The target is a 3D domain-containing protein from Thermaceae.

Target sequence: MRWMRTLALLTLAVALPLGVQASGPEVLVLKATAYTSSVRETDSTPFVTATGARTRFGIIAVSRDLLGSDLPYGSKVKIEDLGEWRTGRGKGRFDAMLKDVVFVVEDTMHKRKRQQIDVWMPDRSLALKWGVRRVRITVLQRGR

Starting minibinder sequence: MTEEERITEYQAILAKFLISEEPFTEKDKEKFERIYEEWKNNPKVREYISESMMEKLGKKIYGQ

The predicted pose of the binder on its target:
């Protein structure tokens, strides 16, 4: 009755770290702008993102260099407000909005942009108040 | 207005309340109470608006 247990334990303890690279939580500091999908604001793309998702708060667009490296589509991140890009003033002003949201990379920015993100805002006045900020990005889950 | 568009409008209203530095009006309180009522009764709204956010707003709007 116990003879079966002596055989099963010896064969599966191999090769656990087979090319798996351990990655700790990746943290980036980036420029962040904001955008909306208001019909009055733009006549460009519809309310559908590059991945086919509907635009909503909780979505970010990222520059193409980031899409190909640190923040591919489907990446899940936390965003912290480090203040105005040039001055550092107003650090944390937007953290009340950001703190309880896990943002998902679902869109791309114009091809000229590098090392930055664009935060979708539900209202134009919020996007204007956001302006251009420095943000800390913590990658919770890297996408595809 | 679709359900998703309504939820987006709620997120805009609540976000503005979260960052506001001015006293809340009676109209602001009415808006919050309408959103809170749907939030309580609609699981789809709760997918986009957390209990933590609603509690934080309640304290800010009424606890001042």
């Amino acid at each position: 009755m116990r003879w079966m247990r002596t055989l099963a334990l010896l064969t599966l303890a191999v090769a656990l770290p087979l090319g798996v690279q351990a990655s700790g939580p990746e943290v980036l500091v980036l420029k962040a702008t904001a955008y909306t999908s208001s019909v009055r604001e733009t006549d460009s793309t519809p309310f559908v993102t590059a991945t086919g998702a509907r635009t909503r708060f909780g979505i970010i667009a990222v520059s193409r260099d980031l899409l190909g490296s640190d923040l591919p589509y489907g990446s899940k991140v936390k965003i912290e407000d480090l203040g105005e890009w040039r001055t550092g003033r107003g650090k944390g002003r937007f953290d009340a909005m950001l703190k309880d949201v896990v943002f998902v990379v679902e869109d791309t920015m114009h091809k000229r942009k590098r090392q930055q993100i664009d935060v979708w805002m539900p209202d134009r006045s919020l996007a204007l108040k956001w302006g251009v900020r420095r943000v800390r990005i913590t990658v919770l889950q890297r996408g595809r | 207005m679709t359900e998703e568009e309504r939820i987006t409008e709620y997120q805009a209203i609540l976000a503005k309340f979260l960052i506001s530095e001015e006293p809340f009006t009676e109209k602001d309180k009415e808006k919050f109470e309408r959103i809170y009522e749907e939030w309580k009764n609609n699981p789809k709204v709760r997918e986009y608006i957390s209990e933590s956010m609603m509690e934080k707003l309640g304290k800010k709007i009424y606890g001042q």

All structures and outcomes here are computed rather than measured, with each effect drawn from a comparison of predicted interfaces.

The first candidate changes Ala12 to Asp in binder helix 1 and is classified as affinity-reducing in the prediction. A small neutral side chain becomes an acid, but neither version has a reliable placement on the target, so contacts cannot explain the loss. The starting design remains the reference, meaning the best design so far, on which each candidate is built.

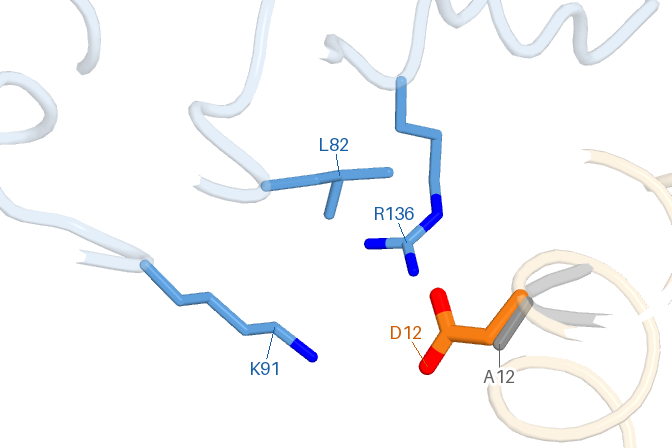
Ala12 to Asp near target Leu82, Lys91 and Arg136, with the old binder laid onto the new pose, the old side chain gray, the new one orange and target residues blue. The close-ups each come from a single predicted structure, whose polar contacts are dashed; the description keeps to bonds found in a majority of the models.

For the candidate with Thr8 to Ile and Lys16 to Gly, binding is predicted to be worse. Binder helix 1 loses a hydroxyl and a positive charge, and glycine may make it less stable. The binding position stays uncertain, and neither change is kept.

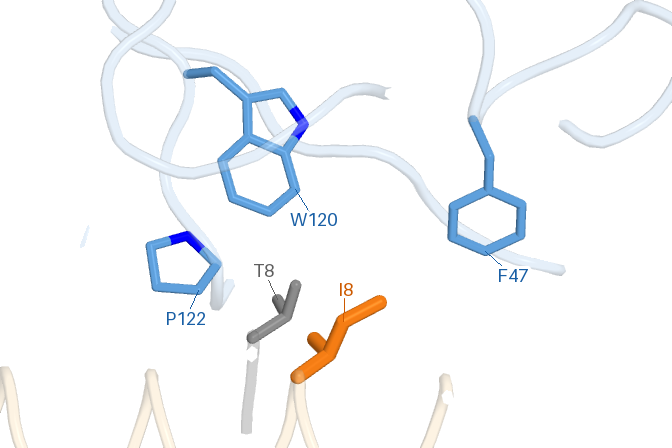
Thr8 to Ile, shown with target Phe47, Trp120 and Pro122.

Next to the reference, the candidate with Thr8 to Val and Leu18 to Val is expected to bind less well. Valine is less suited to a helix than leucine, which could matter in binder helix 1, but there are no dependable contacts to interpret. Both changes are dropped.

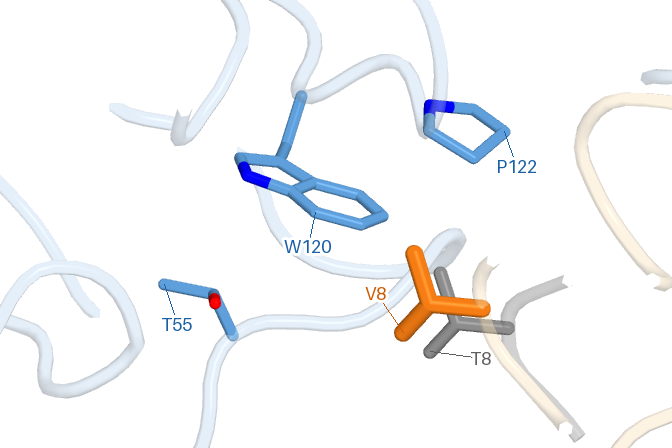
Thr8 to Val, shown with target Thr55, Trp120 and Pro122.

If the binder takes on Ala12 to Gln, Ala15 to Ile and Leu18 to Gly, its predicted engagement with the target is impaired. Two side chains on helix 1 grow and a third disappears, without producing a settled binding position. The cause is unresolved, and the reference stands.

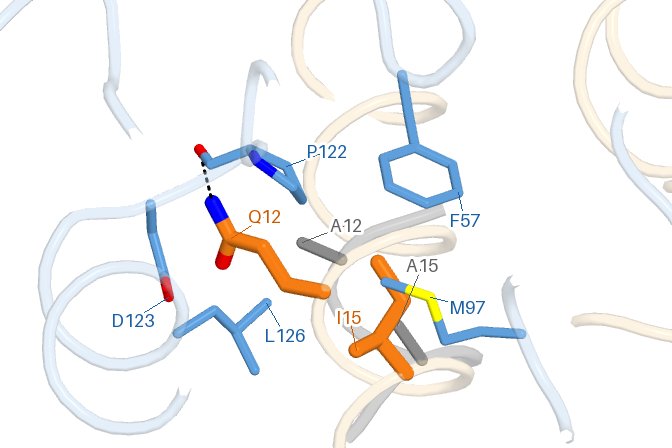
Ala15 to Ile and Ala12 to Gln, shown with target Phe57, Met97, Pro122, Asp123 and Leu126.

With Glu5 to Arg, Leu18 to Arg and Ile19 to Gln included, the binder is expected to underperform the reference. Helix 1 becomes more positive and gives up two hydrophobic side chains. Losing nonpolar surface may be costly, though the placement is too uncertain to show this, and the changes are discarded.

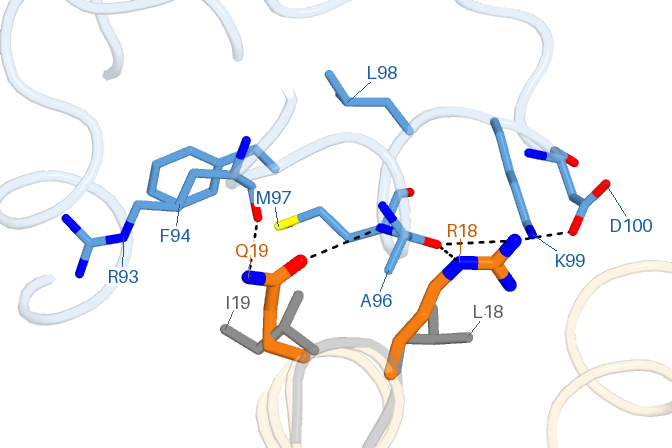
Ile19 to Gln and Leu18 to Arg near target Arg93, Phe94, Ala96 and Met97, with the old binder laid onto the new pose.

Where binder Lys16 is changed to Ser, predicted affinity slips. As a lone change, this suggests that lysine serves better than a short polar residue at this point in helix 1, although neither model docks clearly enough to show why. The lysine stays.

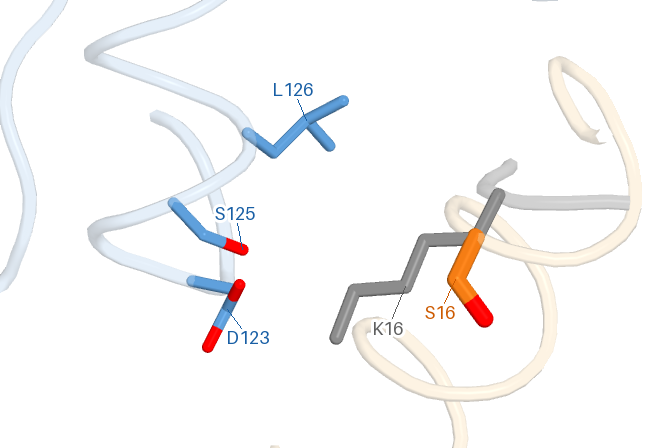
Lys16 to Ser, shown with target Asp123, Ser125 and Leu126.

Changing Lys56 to Asp in binder helix 4 is classified as strongly affinity-enhancing in the prediction. The binder now adopts a well-defined position, in which its Asp56 forms a salt bridge with target Lys99. The charge reversal plausibly replaces repulsion between two lysines with attraction. The new acid also lies near the like charge of target Asp100, a drawback that is apparently outweighed. This candidate becomes the reference.

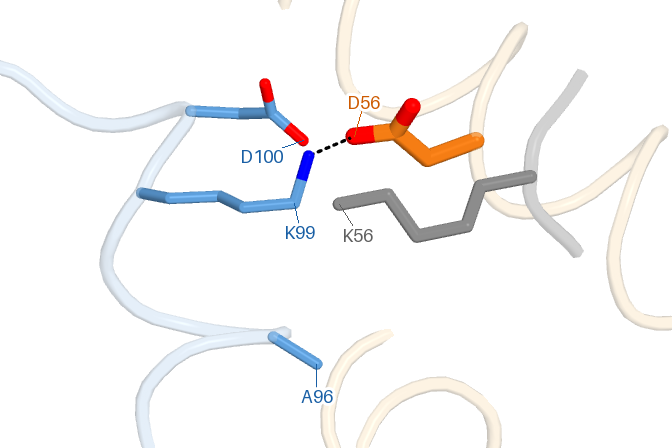
Lys56 to Asp, shown with target Ala96, Lys99 and Asp100.

For the candidate with Ala15 to Phe, Tyr48 to Glu and Ser50 to Pro, the modelled interface binds better. Binder Ala15 touches only target Met97, whereas Phe15 reaches across target Phe57, Met97, Pro122 and Leu126, a nonpolar patch well suited to an aromatic ring. In helix 3, binder Tyr48 rests against target Arg56, which Glu48 only grazes. In the following loop, binder Pro50 lies against target Asp100, giving up the serine's hydrogen bond to that residue's backbone.

Elsewhere, binder Gln11 loses its packing and backbone hydrogen bond with target Phe57, and binder Met53 leaves target Asp100. The phenylalanine may more than repay these losses, but its effect is not isolated. All three changes are carried forward.

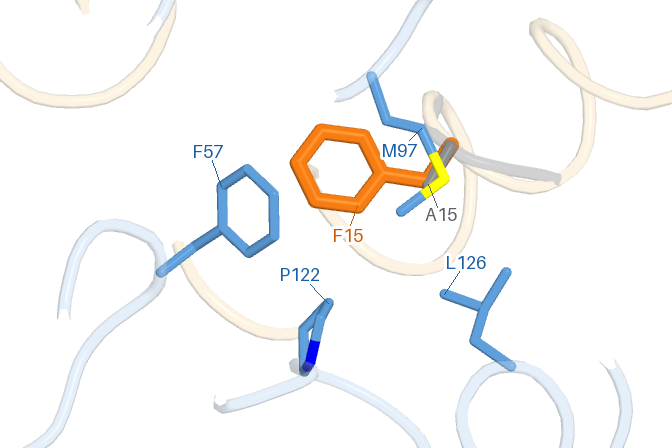
Ala15 to Phe among target Phe57, Met97, Pro122 and Leu126, with the old binder laid onto the new pose.

Compared with this reference, the candidate with Glu4 to Ala, Glu51 to Asp and Met53 to Gln is predicted to bind worse. Binder Ala4 keeps little of the glutamate's contact with target Arg54, and binder position 51 has no consistent partner in either form. Binder Gln53 trades the methionine's packing against target Met97 for a hydrogen bond to its backbone. Reduced packing at either site could account for the decline, and none of the changes is kept.

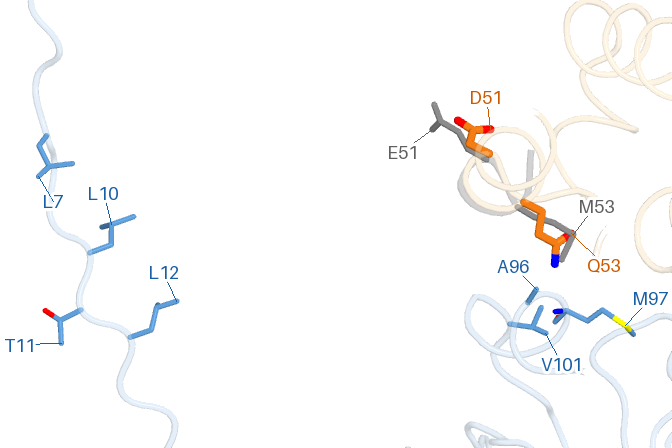
Met53 to Gln and Glu51 to Asp, shown with target residues including Ala96, Met97 and Val101.

If the binder adopts Gln11 to Leu and Glu55 to Ala, its engagement is expected to be severely impaired. Binder Leu11 meets target Pro122 just as the glutamine does, and binder position 55 makes no lasting contact before or after. The binder shifts on the target, but the local contacts do not explain so large a loss. The reference is unchanged.

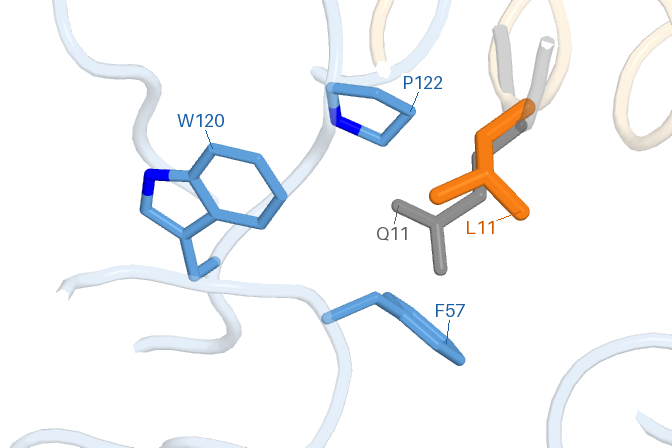
Gln11 to Leu, shown with target Phe57, Trp120 and Pro122.

With Glu3 to Leu and Met53 to Val included, the candidate is predicted to outbind the reference. Binder position 3 has no stable target contact as either residue. Binder Val53 gives up the methionine's contact with target Met97 and only brushes target Ala96. Meanwhile, binder Ile19 moves from target Met97 to target Lys129, and binder Asp56 is no longer close to target Asp100. A small readjustment that eases charge repulsion may underlie the gain, though neither change can be credited alone. Both enter the reference.

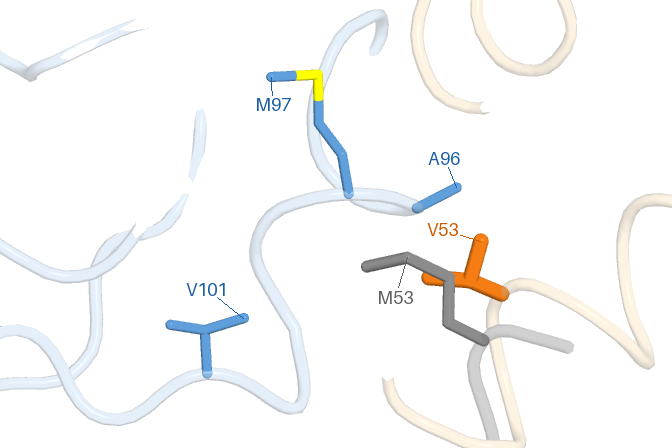
Met53 to Val, shown with target Ala96, Met97 and Val101.

Where Thr8 to Met, Ala12 to His and Phe15 to Tyr are made together, computed affinity falls steeply. In the reference, all three binder residues touch target Pro122, with Ala12 also against target Asp123 and Phe15 covering the nonpolar patch. The candidate no longer has a reliable placement. Larger side chains may crowd this close-fitting face, and the tyrosine hydroxyl may be hard to bury among nonpolar groups. The changes are rejected.

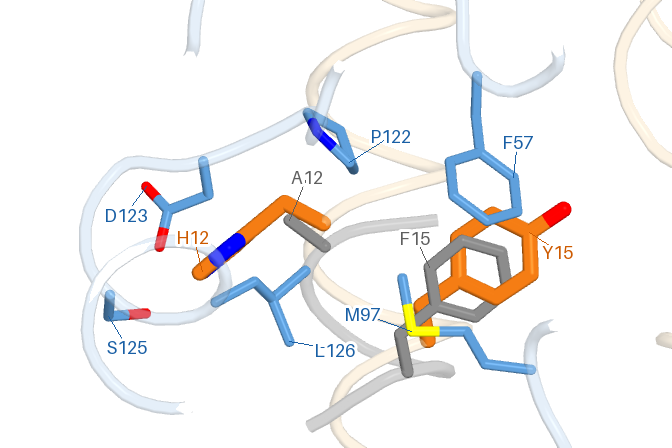
Phe15 to Tyr and Ala12 to His, shown with target Phe57, Met97, Pro122, Asp123 and Leu126.

The combination of Gln11 to Glu, Ser52 to Thr and Asp56 to Asn is classified as strongly affinity-reducing in the prediction. In the reference, binder Gln11 lies against target Pro122, binder Ser52 hydrogen-bonds to target Asp100, and binder Asp56 pairs with target Lys99. After the changes, the binding position is uncertain. Though similar in shape, the replacements put a charge beside the proline, add a methyl group at the hydrogen bond and neutralize the acid of the salt bridge. Any of these could contribute, and none is retained.

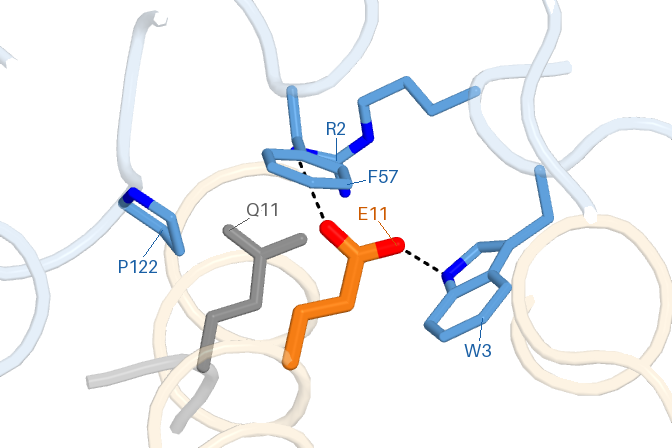
Gln11 to Glu, shown with target Arg2, Trp3, Phe57 and Pro122.

For the candidate with Thr8 to Ser, Gln11 to Arg and Lys16 to Ala, modelled binding is far worse. The binder sits differently, and its positions 8 and 11 both leave target Pro122. Binder Ser8 only skims target Phe57 and Val101, while binder Arg11 forms a salt bridge with target Asp100 but also approaches the positive target Lys99. Binder Ala16 still touches target Leu126, yet loses the lysine's packing and salt bridge with target Asp123. The new charge pair seems a poor substitute for the lost contacts, and the reference stands.

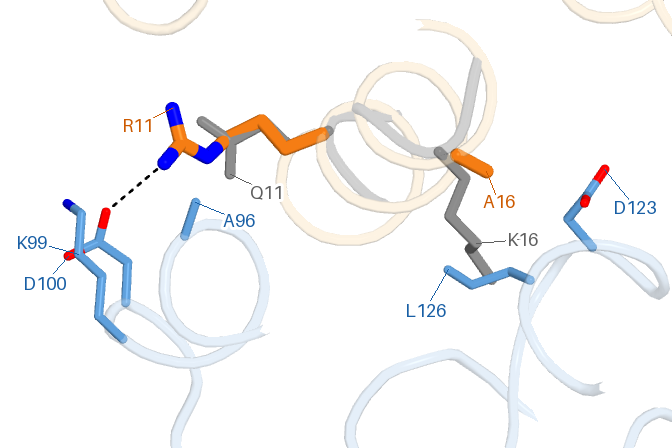
Gln11 to Arg and Lys16 to Ala near target Lys99, Asp100, Asp123 and Leu126, with the old binder laid onto the new pose.

Next to the reference, the candidate with Ala12 to Trp and Glu48 to Trp is predicted to bind much more weakly. Binder Trp12 touches the same target residues as the alanine, Pro122 and Asp123, so its bulk wins no new partner. Binder Glu48 forms a salt bridge with target Arg54 in the current reference, and Trp48 exchanges this for packing against target Arg56. Binder Glu4 takes over the pairing with target Arg54, while binder Gln11 loses target Pro122. Crowding near the proline and loss of the original bridge are both possible causes. Neither tryptophan is kept.

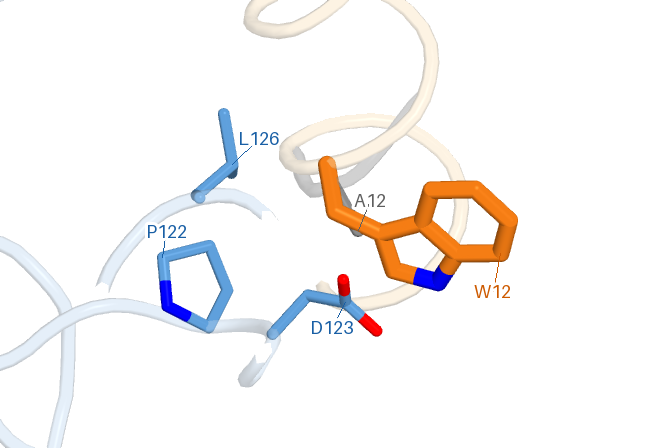
Ala12 to Trp, shown with target Pro122, Asp123 and Leu126.

If the binder takes on Glu4 to Lys and Asp56 to Met, its predicted engagement is greatly impaired. Binder Lys4 still lies against target Arg54, but now brings a positive side chain to a positive partner. Binder Met56 rests on target Ala96 and cannot make the salt bridge with target Lys99. The result fits a preference for an acid at binder position 56, although the charge reversal at position 4 may share the cost. Both acids stay.

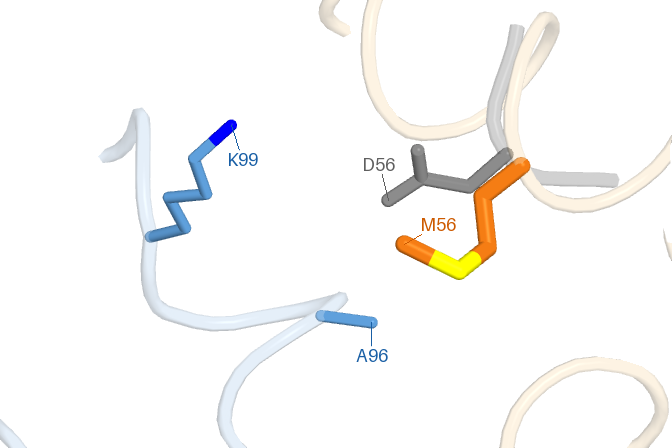
Asp56 to Met, shown with target Ala96 and Lys99.

With Ile19 to Tyr and Glu48 to Gln included, the binder is expected to fall far short of the reference. Binder Ile19 contacts target Phe94 and Lys129, whereas Tyr19 spreads over target Arg93, Phe94, Met97 and Leu126 and hydrogen-bonds to the backbone of the first two. However, binder Ala12, Lys16 and Leu18 lose their packing with target Asp123, Leu126 and Met97, respectively. Binder Gln48 also forfeits the salt bridge with target Arg54 and scarcely reaches target Arg56. The ring may gain its contacts at the expense of the rest of helix 1, and the lost charge may add to the damage. Neither change is adopted.

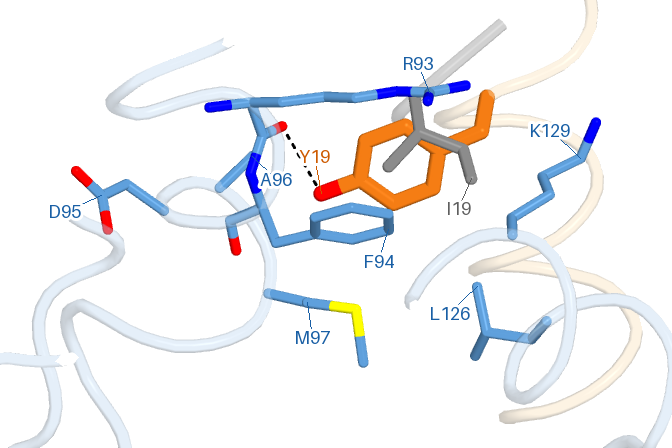
Ile19 to Tyr, shown with target Arg93, Phe94, Met97, Leu126 and Lys129.

Where Ala12 to Asn, Ile19 to Gln and Glu48 to Ser are made, predicted affinity declines. Binder Asn12 keeps the contacts with target Pro122 and Asp123. Binder Gln19 stays against target Phe94 and hydrogen-bonds to target Arg93, including its backbone, but leaves target Lys129. Binder Ser48 has no steady partner in place of the bridge to target Arg54. The added hydrogen bonds apparently do not offset the losses, and the reference is retained.

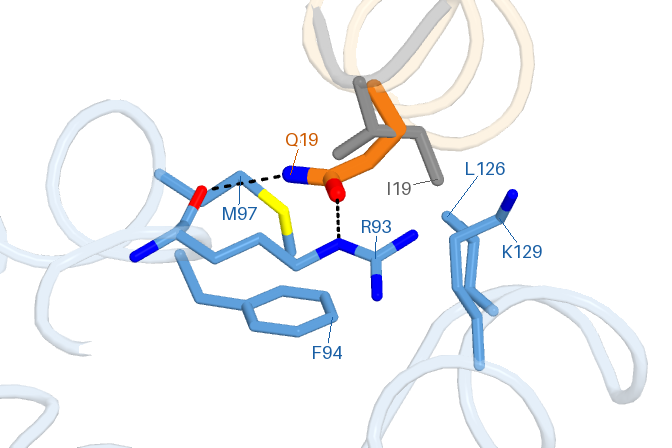
Ile19 to Gln near target Arg93, Phe94 and Lys129, with the old binder laid onto the new pose.

The best design overall carries Glu3 to Leu, Ala15 to Phe, Tyr48 to Glu, Ser50 to Pro, Met53 to Val and Lys56 to Asp. It has a confidently modelled interface and is predicted to bind far better than the starting design.

Final sequence: MTLEERITEYQAILFKFLISEEPFTEKDKEKFERIYEEWKNNPKVREEIPESVMEDLGKKIYGQ

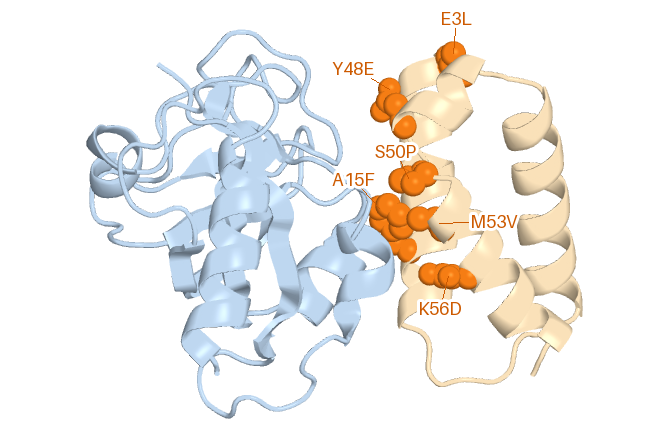
The whole final complex, with the target pale blue, the binder pale orange and the side chains that differ from the start as orange spheres.

The predictions favor a binder that lays helix 1 across the target's nonpolar patch and surrounds it with complementary charges. The clearest single preference is for an acid at binder position 56, opposite target Lys99. Binder Lys16 pairs with target Asp123 and binder Glu48 with target Arg54, which binder Glu4 also touches. At the center, binder Phe15 supplies a nonpolar ring for target Phe57, Met97, Pro122 and Leu126. Aliphatic side chains extend this packing, with binder Leu18 on target Ala96 and Met97, and binder Ile19 on target Phe94 and Lys129. Around target Pro122, the favored binder residues are a compact Thr8, a neutral polar Gln11 and a small Ala12. Binder Pro50 and Ser52 meet target Asp100 through packing and a hydrogen bond, respectively.

The predictions disfavor removing the salt-bridging charges, enlarging binder position 12, placing a charge or leucine at position 11, and replacing the hydrophobic residues at positions 15, 18 and 19 with more polar ones. Most of these preferences are inferred from changes made in groups, so they are less certain than the preference for Asp over Lys at position 56. Across the candidates, new polar contacts are not favored when they come at the cost of established packing and charge pairs.